A lysine on a surface helix sits in the middle of this binding site, in a cluster with an arginine, a leucine and a tyrosine. The target is a pyridoxamine 5'-phosphate oxidase family protein from Ruminococcus sp. YH-rum2234, and the binder is a nanobody. All structures and effects on binding here are a model's predictions, and none has been measured.

Target sequence: MKEVYEFLKNCGTFYLATEENGQPHVRPFGAVCEFEGKLYIVTNNQKKVYRQMLKNGKVEICGMNNGKWIRVEGTVKEDLRREARVAMMENNTAALSSMYSVDDNLMTVLYFEGGTATIYSFTEEPKVIKM

Starting nanobody: QVQLVESGGGLVQSGDSLRLSCTASGRISDIIIIGWYRQAPGKRRELVADIDDRGYLYYADSVKGRFTISRDNTKDTVYLQMNSLKPEDTAVYYCNAVLESNRKQYWGKGTQVTVSS

Modelled complex:
């Protein structure tokens, strides 16, 4: 888990793929945290991406850094606990504090419930990490 | 299983209002999201508005400020109040629900809304 988190953190921007009625949708994401041994992402409960993940939690992340890239595939679930939102905010204060507050009824965090991360390069065999 | 029945569609003039209703039956306590999609001829079906089991709302940008989704106290009926209708709102409107237990989507048969200029 820590390796996956550090890779995504170091990408700065990564891309989250979701699905709606068979159609894939992709957009940039920038914030990630590790909390209770799980990988967390953050969004706004009024955005289309949140509705898509609530309807179908199967997602994939892609991020590239220094000639390597990661694919993280799995199922996400919303964490309703305040402490999960606090962990996300504390780990990403600079990026998130102008957009959200932990009690704004807007900020929502989701975690990967299991899943698989694979780190690729042009020169080595892919490294598979079970989450 | 859930069954969804829409009503309230019709022919109206630009600027008019309509209220759509969707009545759900079956496993309604298992519904995690319920709302409305629409499809105009030759276009893809698009999400218009929905409400989740916690009361959080979503609206497409094209309808914000004009349409209001609500759900009755028994949670078996969802409404779409459509104000300031435009010819581009002309479509078949479909009720859609997702069950938590199987994450399967259920669809009504749709109701036609036609807005003349």
């Amino acid at each position: 888990m820590k390796e996956v988190y550090e890779f995504l953190k170091n990408c700065g921007t990564f891309y989250l793929a979701t699905e709606e009625n068979g159609q894939p949708h992709v957009r940039p994401f920038g914030a990630v945290c590790e909390f209770e041994g799980k990988l967390y992402i953050v969004t706004n409960n009024q955005k289309k991406v949140y509705r898509q993940m609530l309807k179908n939690g199967k997602v994939e992340i892609c991020g590239m850094n220094n000639g390597k890239w990661i694919r993280v595939e799995g199922t996400v679930k919303e964490d309703l606990r305040r402490e999960a939102r606090v962990a996300m905010m504390e780990n990403n204060t600079a990026a998130l504090s102008s957009m959200y507050s932990v009690d704004d009824n807007l900020m929502t965090v989701l975690y990967f419930e299991g899943g698989t991360a694979t780190i690729y390069s042009f020169t080595e065999e892919p490294k598979v990490i079970k989450m | 299983q859930v069954q969804l029945v829409e009503s309230g569609g019709g022919l109206v003039q630009s600027g008019d209002s309509l209220r759509l209703s969707c009545t759900a039956s079956g496993r309604i306590s298992d519904i995690i999201i319920i709302g409305w999609y629409r499809q105009a001829p030759g276009k893809r079906r698009e999400l218009v508005a929905d409400i989740d089991d916690r009361g959080y709302l979503y609206y497409a940008d094209s309808v914000k400020g004009r349409f209001t989704i609500s759900r009755d106290n028994t949670k078996d009926t969802v409404y779409l109040q459509m104000n300031s209708l435009k010819p581009e709102d002309t479509a078949v409107y479909y009720c859609n629900a997702v069950l938590e237990s199987n994450r399967k989507q259920y669809w009504g048969k749709g109701t036609q809304v036609t807005v003349s200029s």

Numbering runs sequentially along each chain, with no antibody scheme. The lysine is target K55, and its neighbours are R51, L54 and Y50. At the start, binder D50 forms salt bridges with R51 and K55, while binder I33 and V98 pack against K55. Each variant changes the parent, the best design so far.

## Position 31

I31->F in CDR1 is predicted to stabilize the complex and becomes the parent. Neither side chain steadily touches the target, so the effect is probably indirect. Binder Y37 and W107 gain packing on target E20 and N21, respectively. Binder D52 loses its salt bridge to target R51, and binder R103 its hydrogen bond to the target L54 backbone.

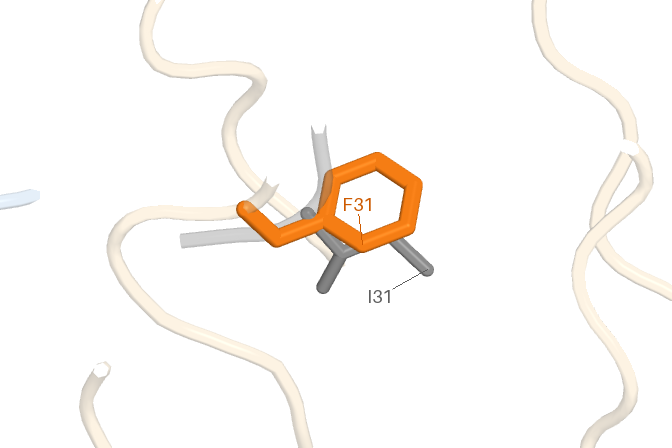
I31->F, with the old side chain gray and the new one orange; target residues, blue in close-ups, are too distant to appear. In every panel, a dashed line is a polar contact in that particular model; some don't hold up in repeat predictions, and the text doesn't count them.

## Position 50

With D50->W in CDR2, predicted affinity falls sharply. The aspartate pairs with target R51 and K55, whereas the variant has no reliable docked structure. Tryptophan probably both removes a needed counter-charge and crowds the helix.

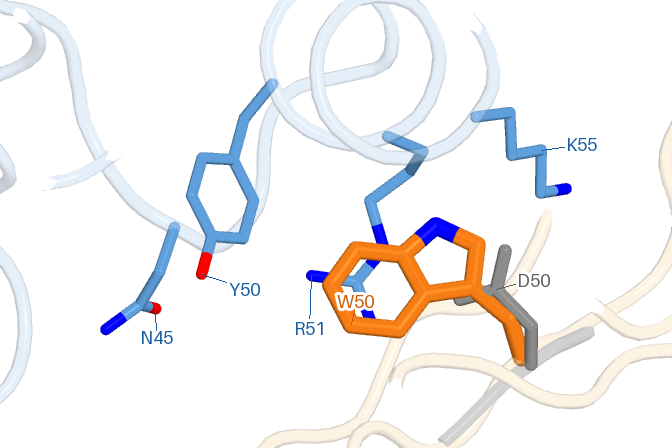
D50->W overlaid on the parent's pose, near target Y50, R51 and K55.

## Positions 33 and 57

I33->Q with L57->Q comes out far behind in the prediction, with no dependable pose. Binder I33 packs on target R51 and K55, whose long stems offer nonpolar surface, while binder L57 only grazes the target. Losing the isoleucine is the likelier cause, though this pair cannot establish that.

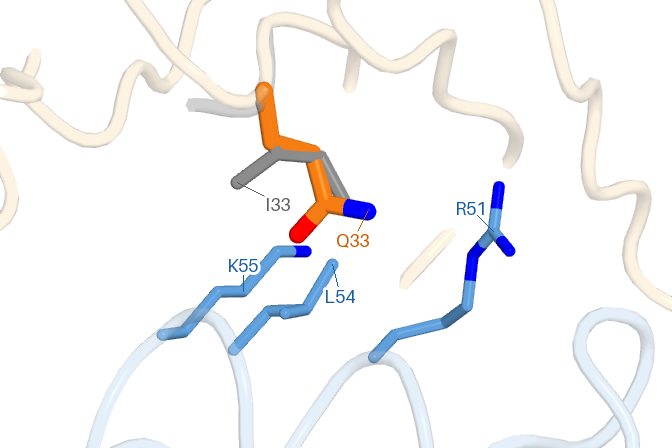
I33->Q on the parent's pose, beside target R51, L54 and K55.

## Positions 54 and 56

R54->K and Y56->L in CDR2 leave predicted affinity about level, and the parent stays. Like arginine, lysine forms a salt bridge with target E78, hydrogen-bonds to Y50 and packs on L80. Leucine keeps the tyrosine's packing on target N45 and the backbone hydrogen bond to R51, so the ring seems dispensable here.

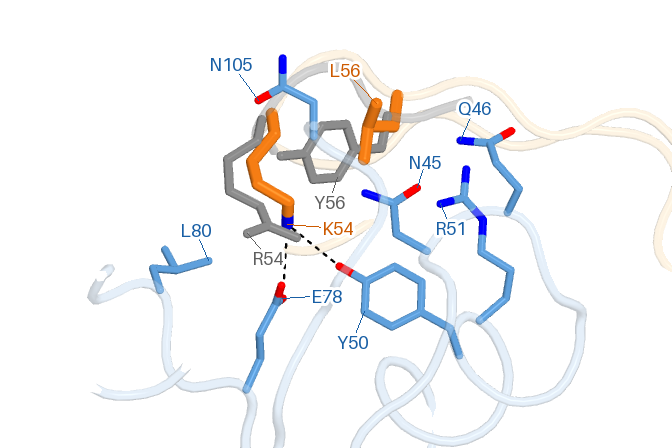
R54->K and Y56->L among target N45, Y50, R51, E78 and L80.

## Position 51

The modelled interaction is essentially unchanged by I51->T in CDR2, which is not kept. Neither residue makes a lasting target contact, consistent with the indifference to polarity.

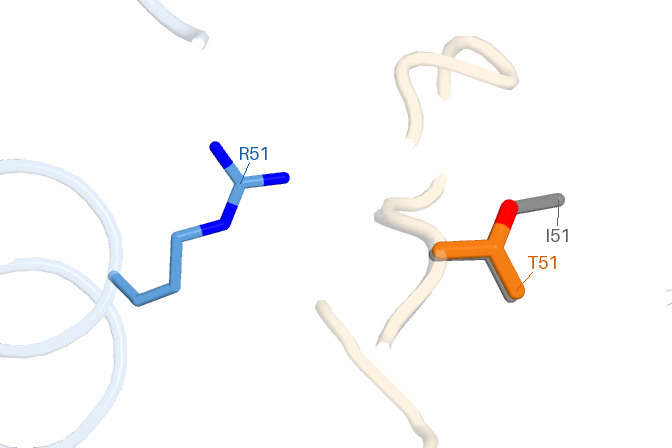
I51->T with target R51.

## Positions 56 and 98

Combining Y56->L with V98->D in CDR3 is predicted to destabilize the complex severely. No trustworthy pose emerges. Since leucine at 56 is tolerated alongside R54->K, suspicion falls on the aspartate. Binder V98 packs against target K55, and an opposite charge may be a poor substitute for that nonpolar fit.

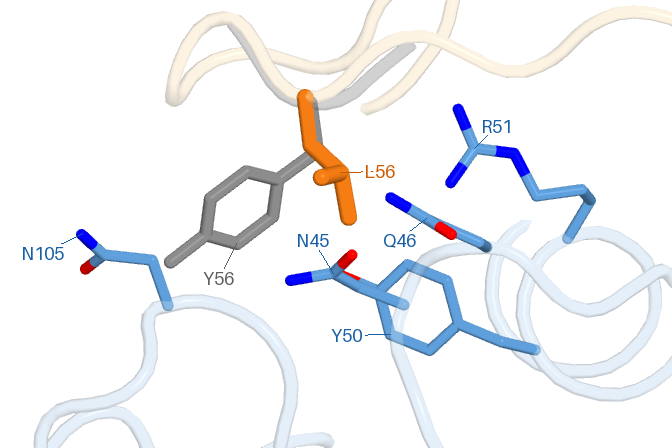
Y56->L on the parent's pose, near target N45, Y50 and R51.

## Position 103

R103->S in CDR3 is predicted to bind far more weakly, and its placement becomes uncertain. In the parent, the arginine lies near the like charge of target K77, so removing it might have helped. The contacts do not explain the loss.

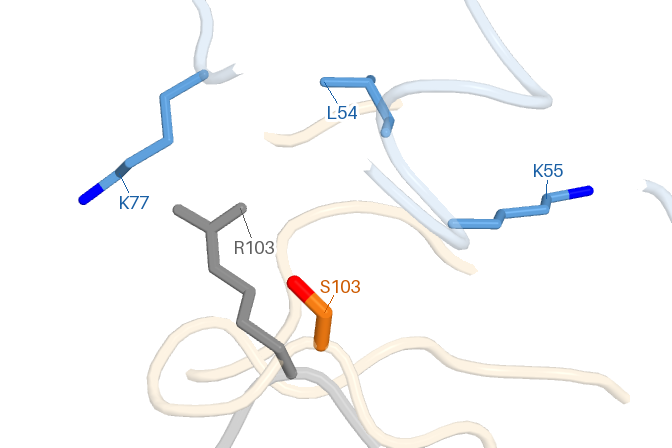
R103->S on the parent's pose, with target L54, K55 and K77.

## Positions 54 and 57

The modelled interaction gets much weaker with R54->Q and L57->I, and no convincing pose remains. Glutamine cannot keep the arginine's salt bridge to target E78, while isoleucine adds branching near the backbone at a position that hardly meets the target. Either could matter in this parent.

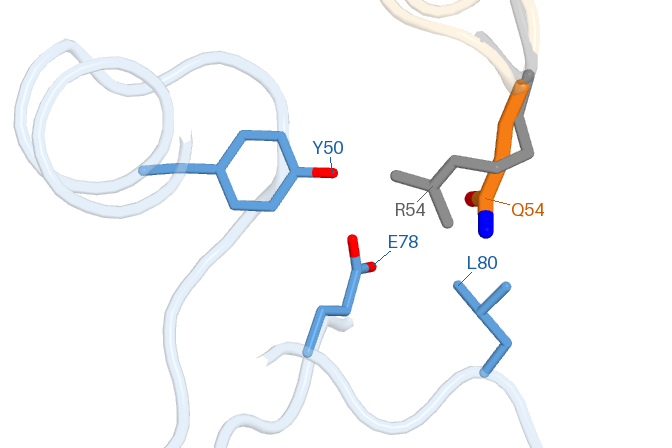
R54->Q on the parent's pose, facing target Y50, E78 and L80.

## Position 98

V98->P greatly lowers predicted affinity, leaving the docking unresolved. Proline may disturb the valine's packing on target K55. It also lacks a backbone NH and could distort the base of CDR3.

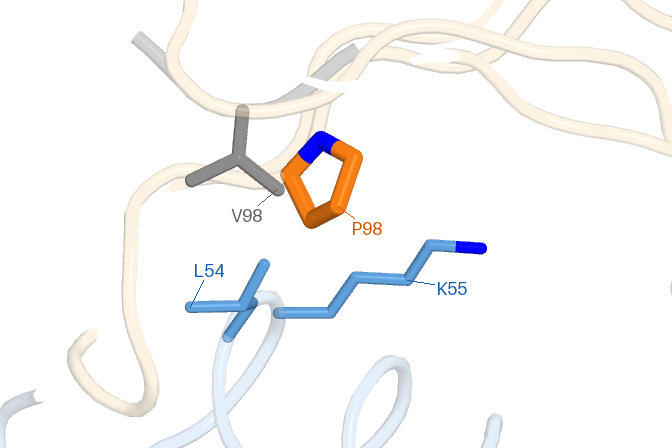
V98->P on the parent's pose, beside target L54 and K55.

## Positions 52 and 56

D52->R with Y56->K falls far behind in the prediction and yields no credible pose. In the parent, binder D52 hydrogen-bonds to target Y50, and binder Y56 packs on target N45. Both replacements bring positive charge toward target R51, making repulsion a plausible cause.

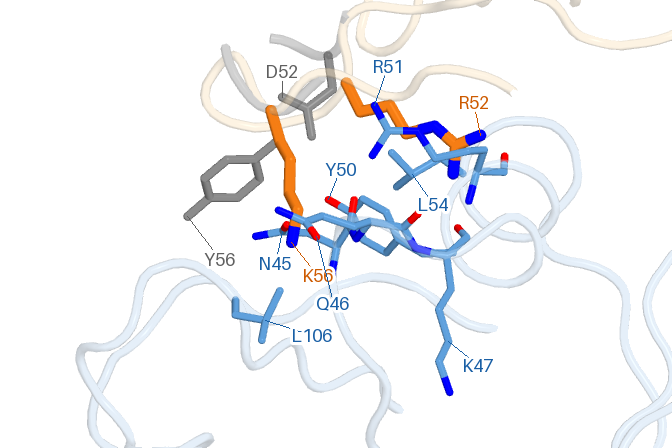
D52->R and Y56->K on the parent's pose, around target N45, Y50, R51 and L54.

## Positions 52 and 101

D52->T with S101->A is predicted to bind much more tightly and becomes the parent. Threonine trades the hydrogen bond to target Y50 for packing on L54, a good match for its methyl group. Position 101 in CDR3 makes no steady contact either way, which points to threonine without isolating it.

Binder Y56 now packs on target Y50, and binder R103 regains the target L54 backbone. Target K55 gains a hydrogen bond from binder N96 but loses its salt bridge with binder D50.

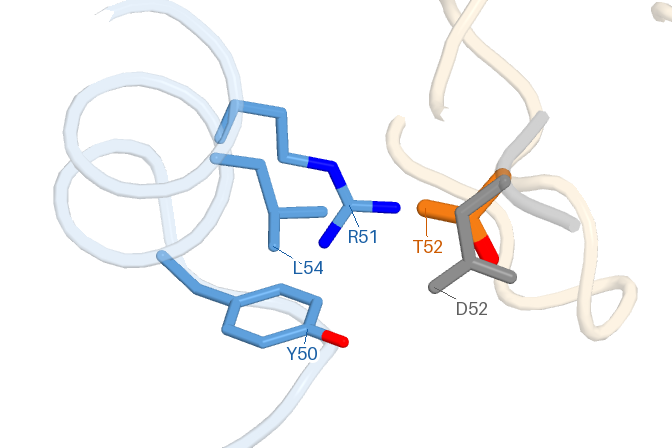
D52->T beside target Y50, R51 and L54.

## Positions 54 and 100

Predicted affinity rises with R54->Q and E100->K, and both are carried forward. In this parent, binder R54 only packs on target L80, which glutamine also does. With no salt bridge left to lose, glutamine may cost less than it did alongside L57->I.

Position 100 in CDR3 has no steady contact before or after. Binder R44 gains packing on target Q23, and binder R103 moves its hydrogen bond to the target V76 backbone. Neither change can take sole credit.

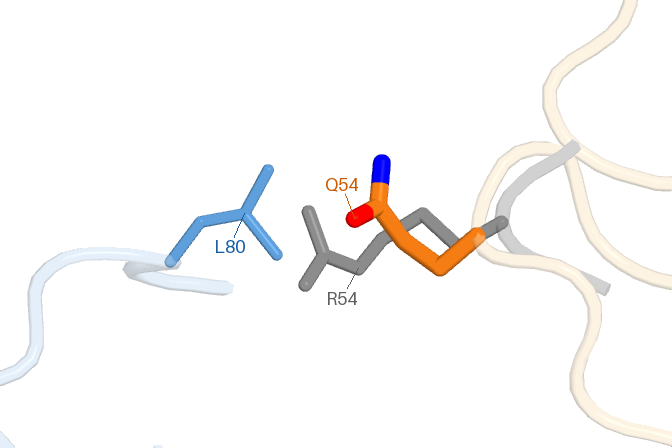
R54->Q next to target L80.

## Positions 54 and 98

Q54->Y with V98->Q is predicted to destabilize the complex greatly. The binder shifts: position 54 leaves target L80 for N45 and Q46, and position 98 leaves K55 for L54. Binder I32 and I33 lose packing on the helix, and binder Y37 loses its hydrogen bond to target E20. The new contacts apparently cannot compensate.

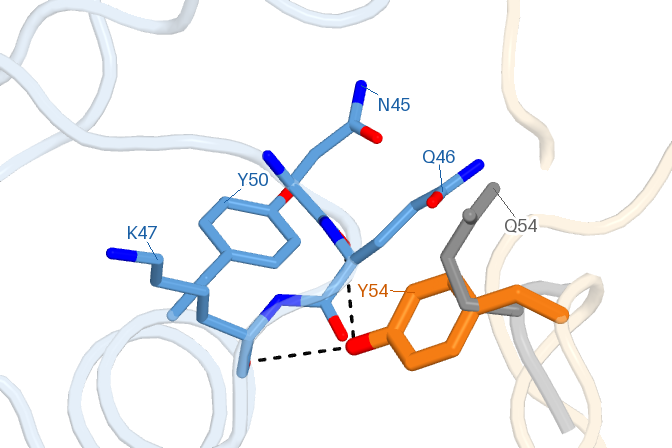
Q54->Y, with the old binder overlaid on the new pose, near target N45, Q46 and Y50.

## Positions 54 and 103

Q54->F and R103->Y make the modelled interaction far weaker, with no reliable pose. The glutamine rests on target L80, and the arginine donates a hydrogen bond to the target V76 backbone. Rigid rings may fit these places poorly, but their effects cannot be separated.

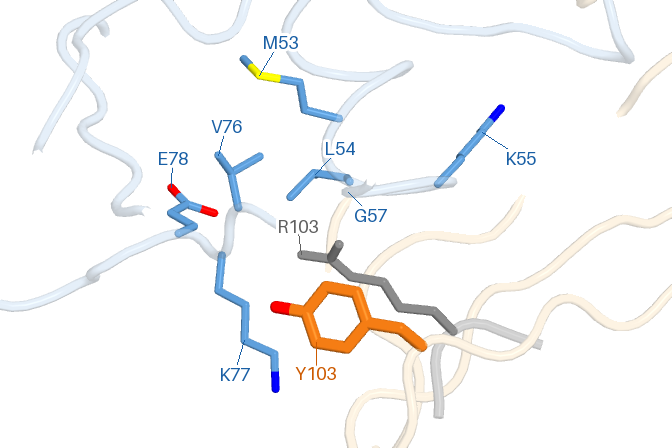
R103->Y near target L54, V76, K77 and E78.

## Position 96

N96->D in CDR3 comes out ahead in the prediction and joins the parent. A hydrogen bond to target K55 becomes a salt bridge, adding complementary charge with almost no change of shape. This seems to outweigh losing binder R44's packing on target Q23 and binder Y56's backbone hydrogen bond to target R51.

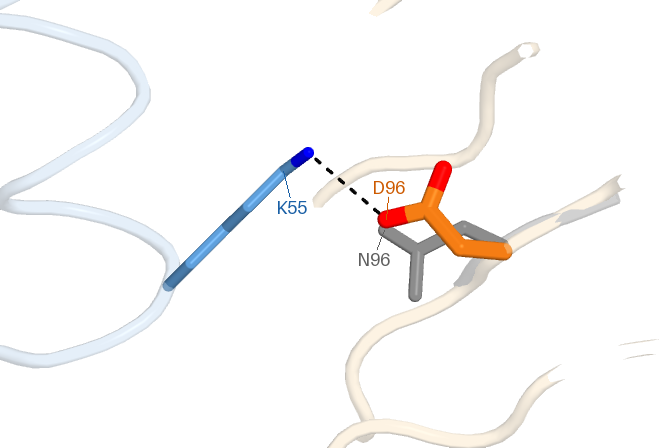
N96->D with target K55.

## Position 32

Predicted affinity falls with I32->H in CDR1. Isoleucine packs on target L54, but the more polar histidine makes no steady contact. Binder T52 also loses L54, suggesting that the two positions cover this leucine together.

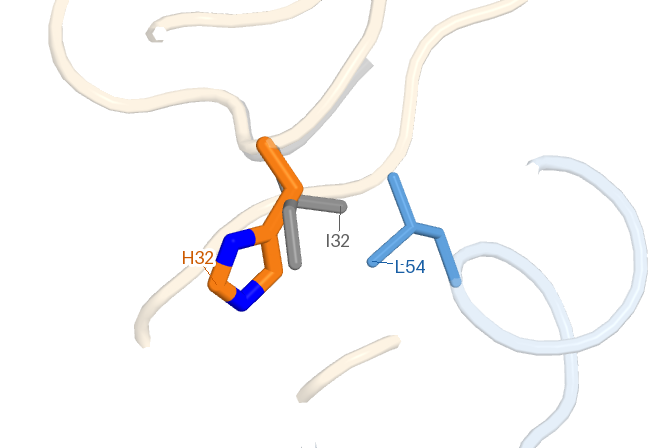
I32->H beside target L54.

## Position 33

I33->E is predicted to bind much more weakly. Glutamate still packs on target R51 and gains a salt bridge with K55, but the pose shifts. Despite new contacts elsewhere, binder Y37 loses its hydrogen bond to target E20, and binder T52 and Q54 leave target L54 and L80. As with glutamine here, a polar side chain seems unable to replace isoleucine's fit.

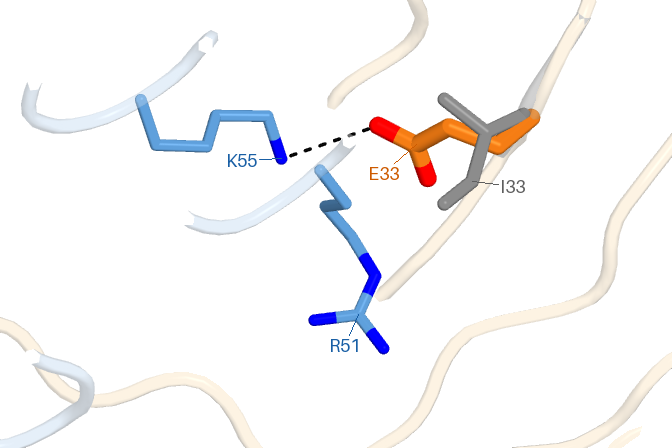
I33->E, with the old binder overlaid on the new pose, beside target R51 and K55.

## Position 58

Y58->Q in CDR2 comes out far behind in the prediction. Tyrosine packs across target K48 and R51, while glutamine reaches only R51. Binder T52 gains contact with R51, but binder Y56 loses target Y50. The broad ring probably supports this whole edge of the interface.

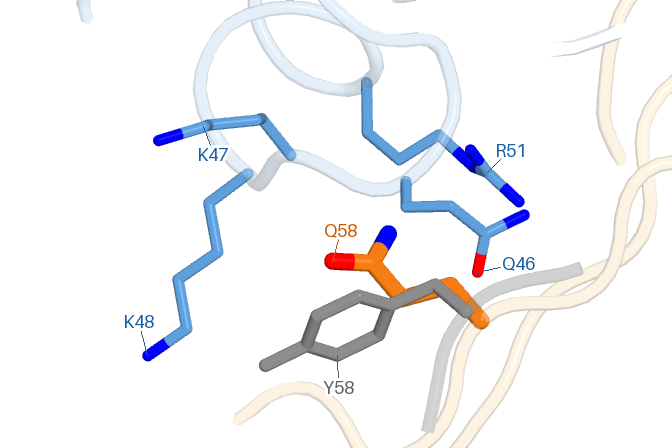
Y58->Q near target K48 and R51.

## What this target wants

The best design carries I31->F, D52->T, R54->Q, N96->D, E100->K and S101->A. It is predicted to bind much more tightly than the start, with a confidently modelled interface.

Final nanobody: QVQLVESGGGLVQSGDSLRLSCTASGRISDFIIIGWYRQAPGKRRELVADITDQGYLYYADSVKGRFTISRDNTKDTVYLQMNSLKPEDTAVYYCDAVLKANRKQYWGKGTQVTVSS

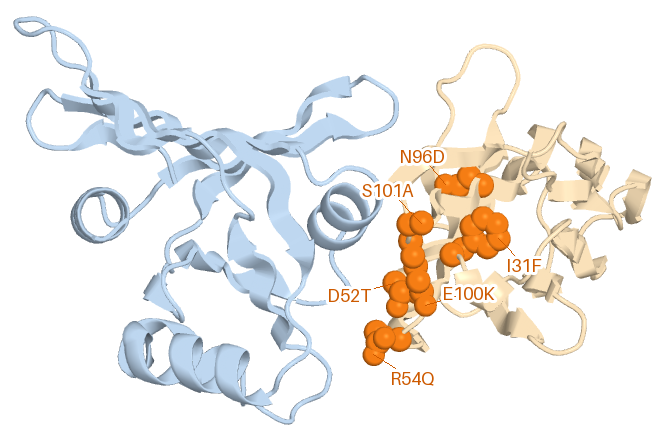
The final complex, with the target pale blue, the binder pale orange and the changed side chains as orange spheres.

The predictions favor meeting the target's basic residues with both charge and nonpolar packing. Binder D50 pairs with target R51, and binder D96 with K55. Binder I33 and V98 supply branched hydrophobic surface against these residues, while the ring of Y58 spans target K48 and R51. Target L54 suits the compact packing of binder I32 and T52.

Around this core, binder Y37 hydrogen-bonds to target E20 and K55, binder Q105 and W107 meet target N21, and binder R103 reaches the V76 backbone. Binder Y56 rests on target N45 and Y50, and binder Q54 on L80, where charge appears unnecessary in the later designs.

The predictions disfavor polar replacements at binder 32, 33 and 58, tryptophan at 50, proline at 98 and serine at 103. Paired changes also caution against polar residues at 98, rings at 54 or 103, and positive charge at 52 and 56. An added acid is favored where it replaces an existing polar partner of the lysine, and disfavored where it displaces hydrophobic packing.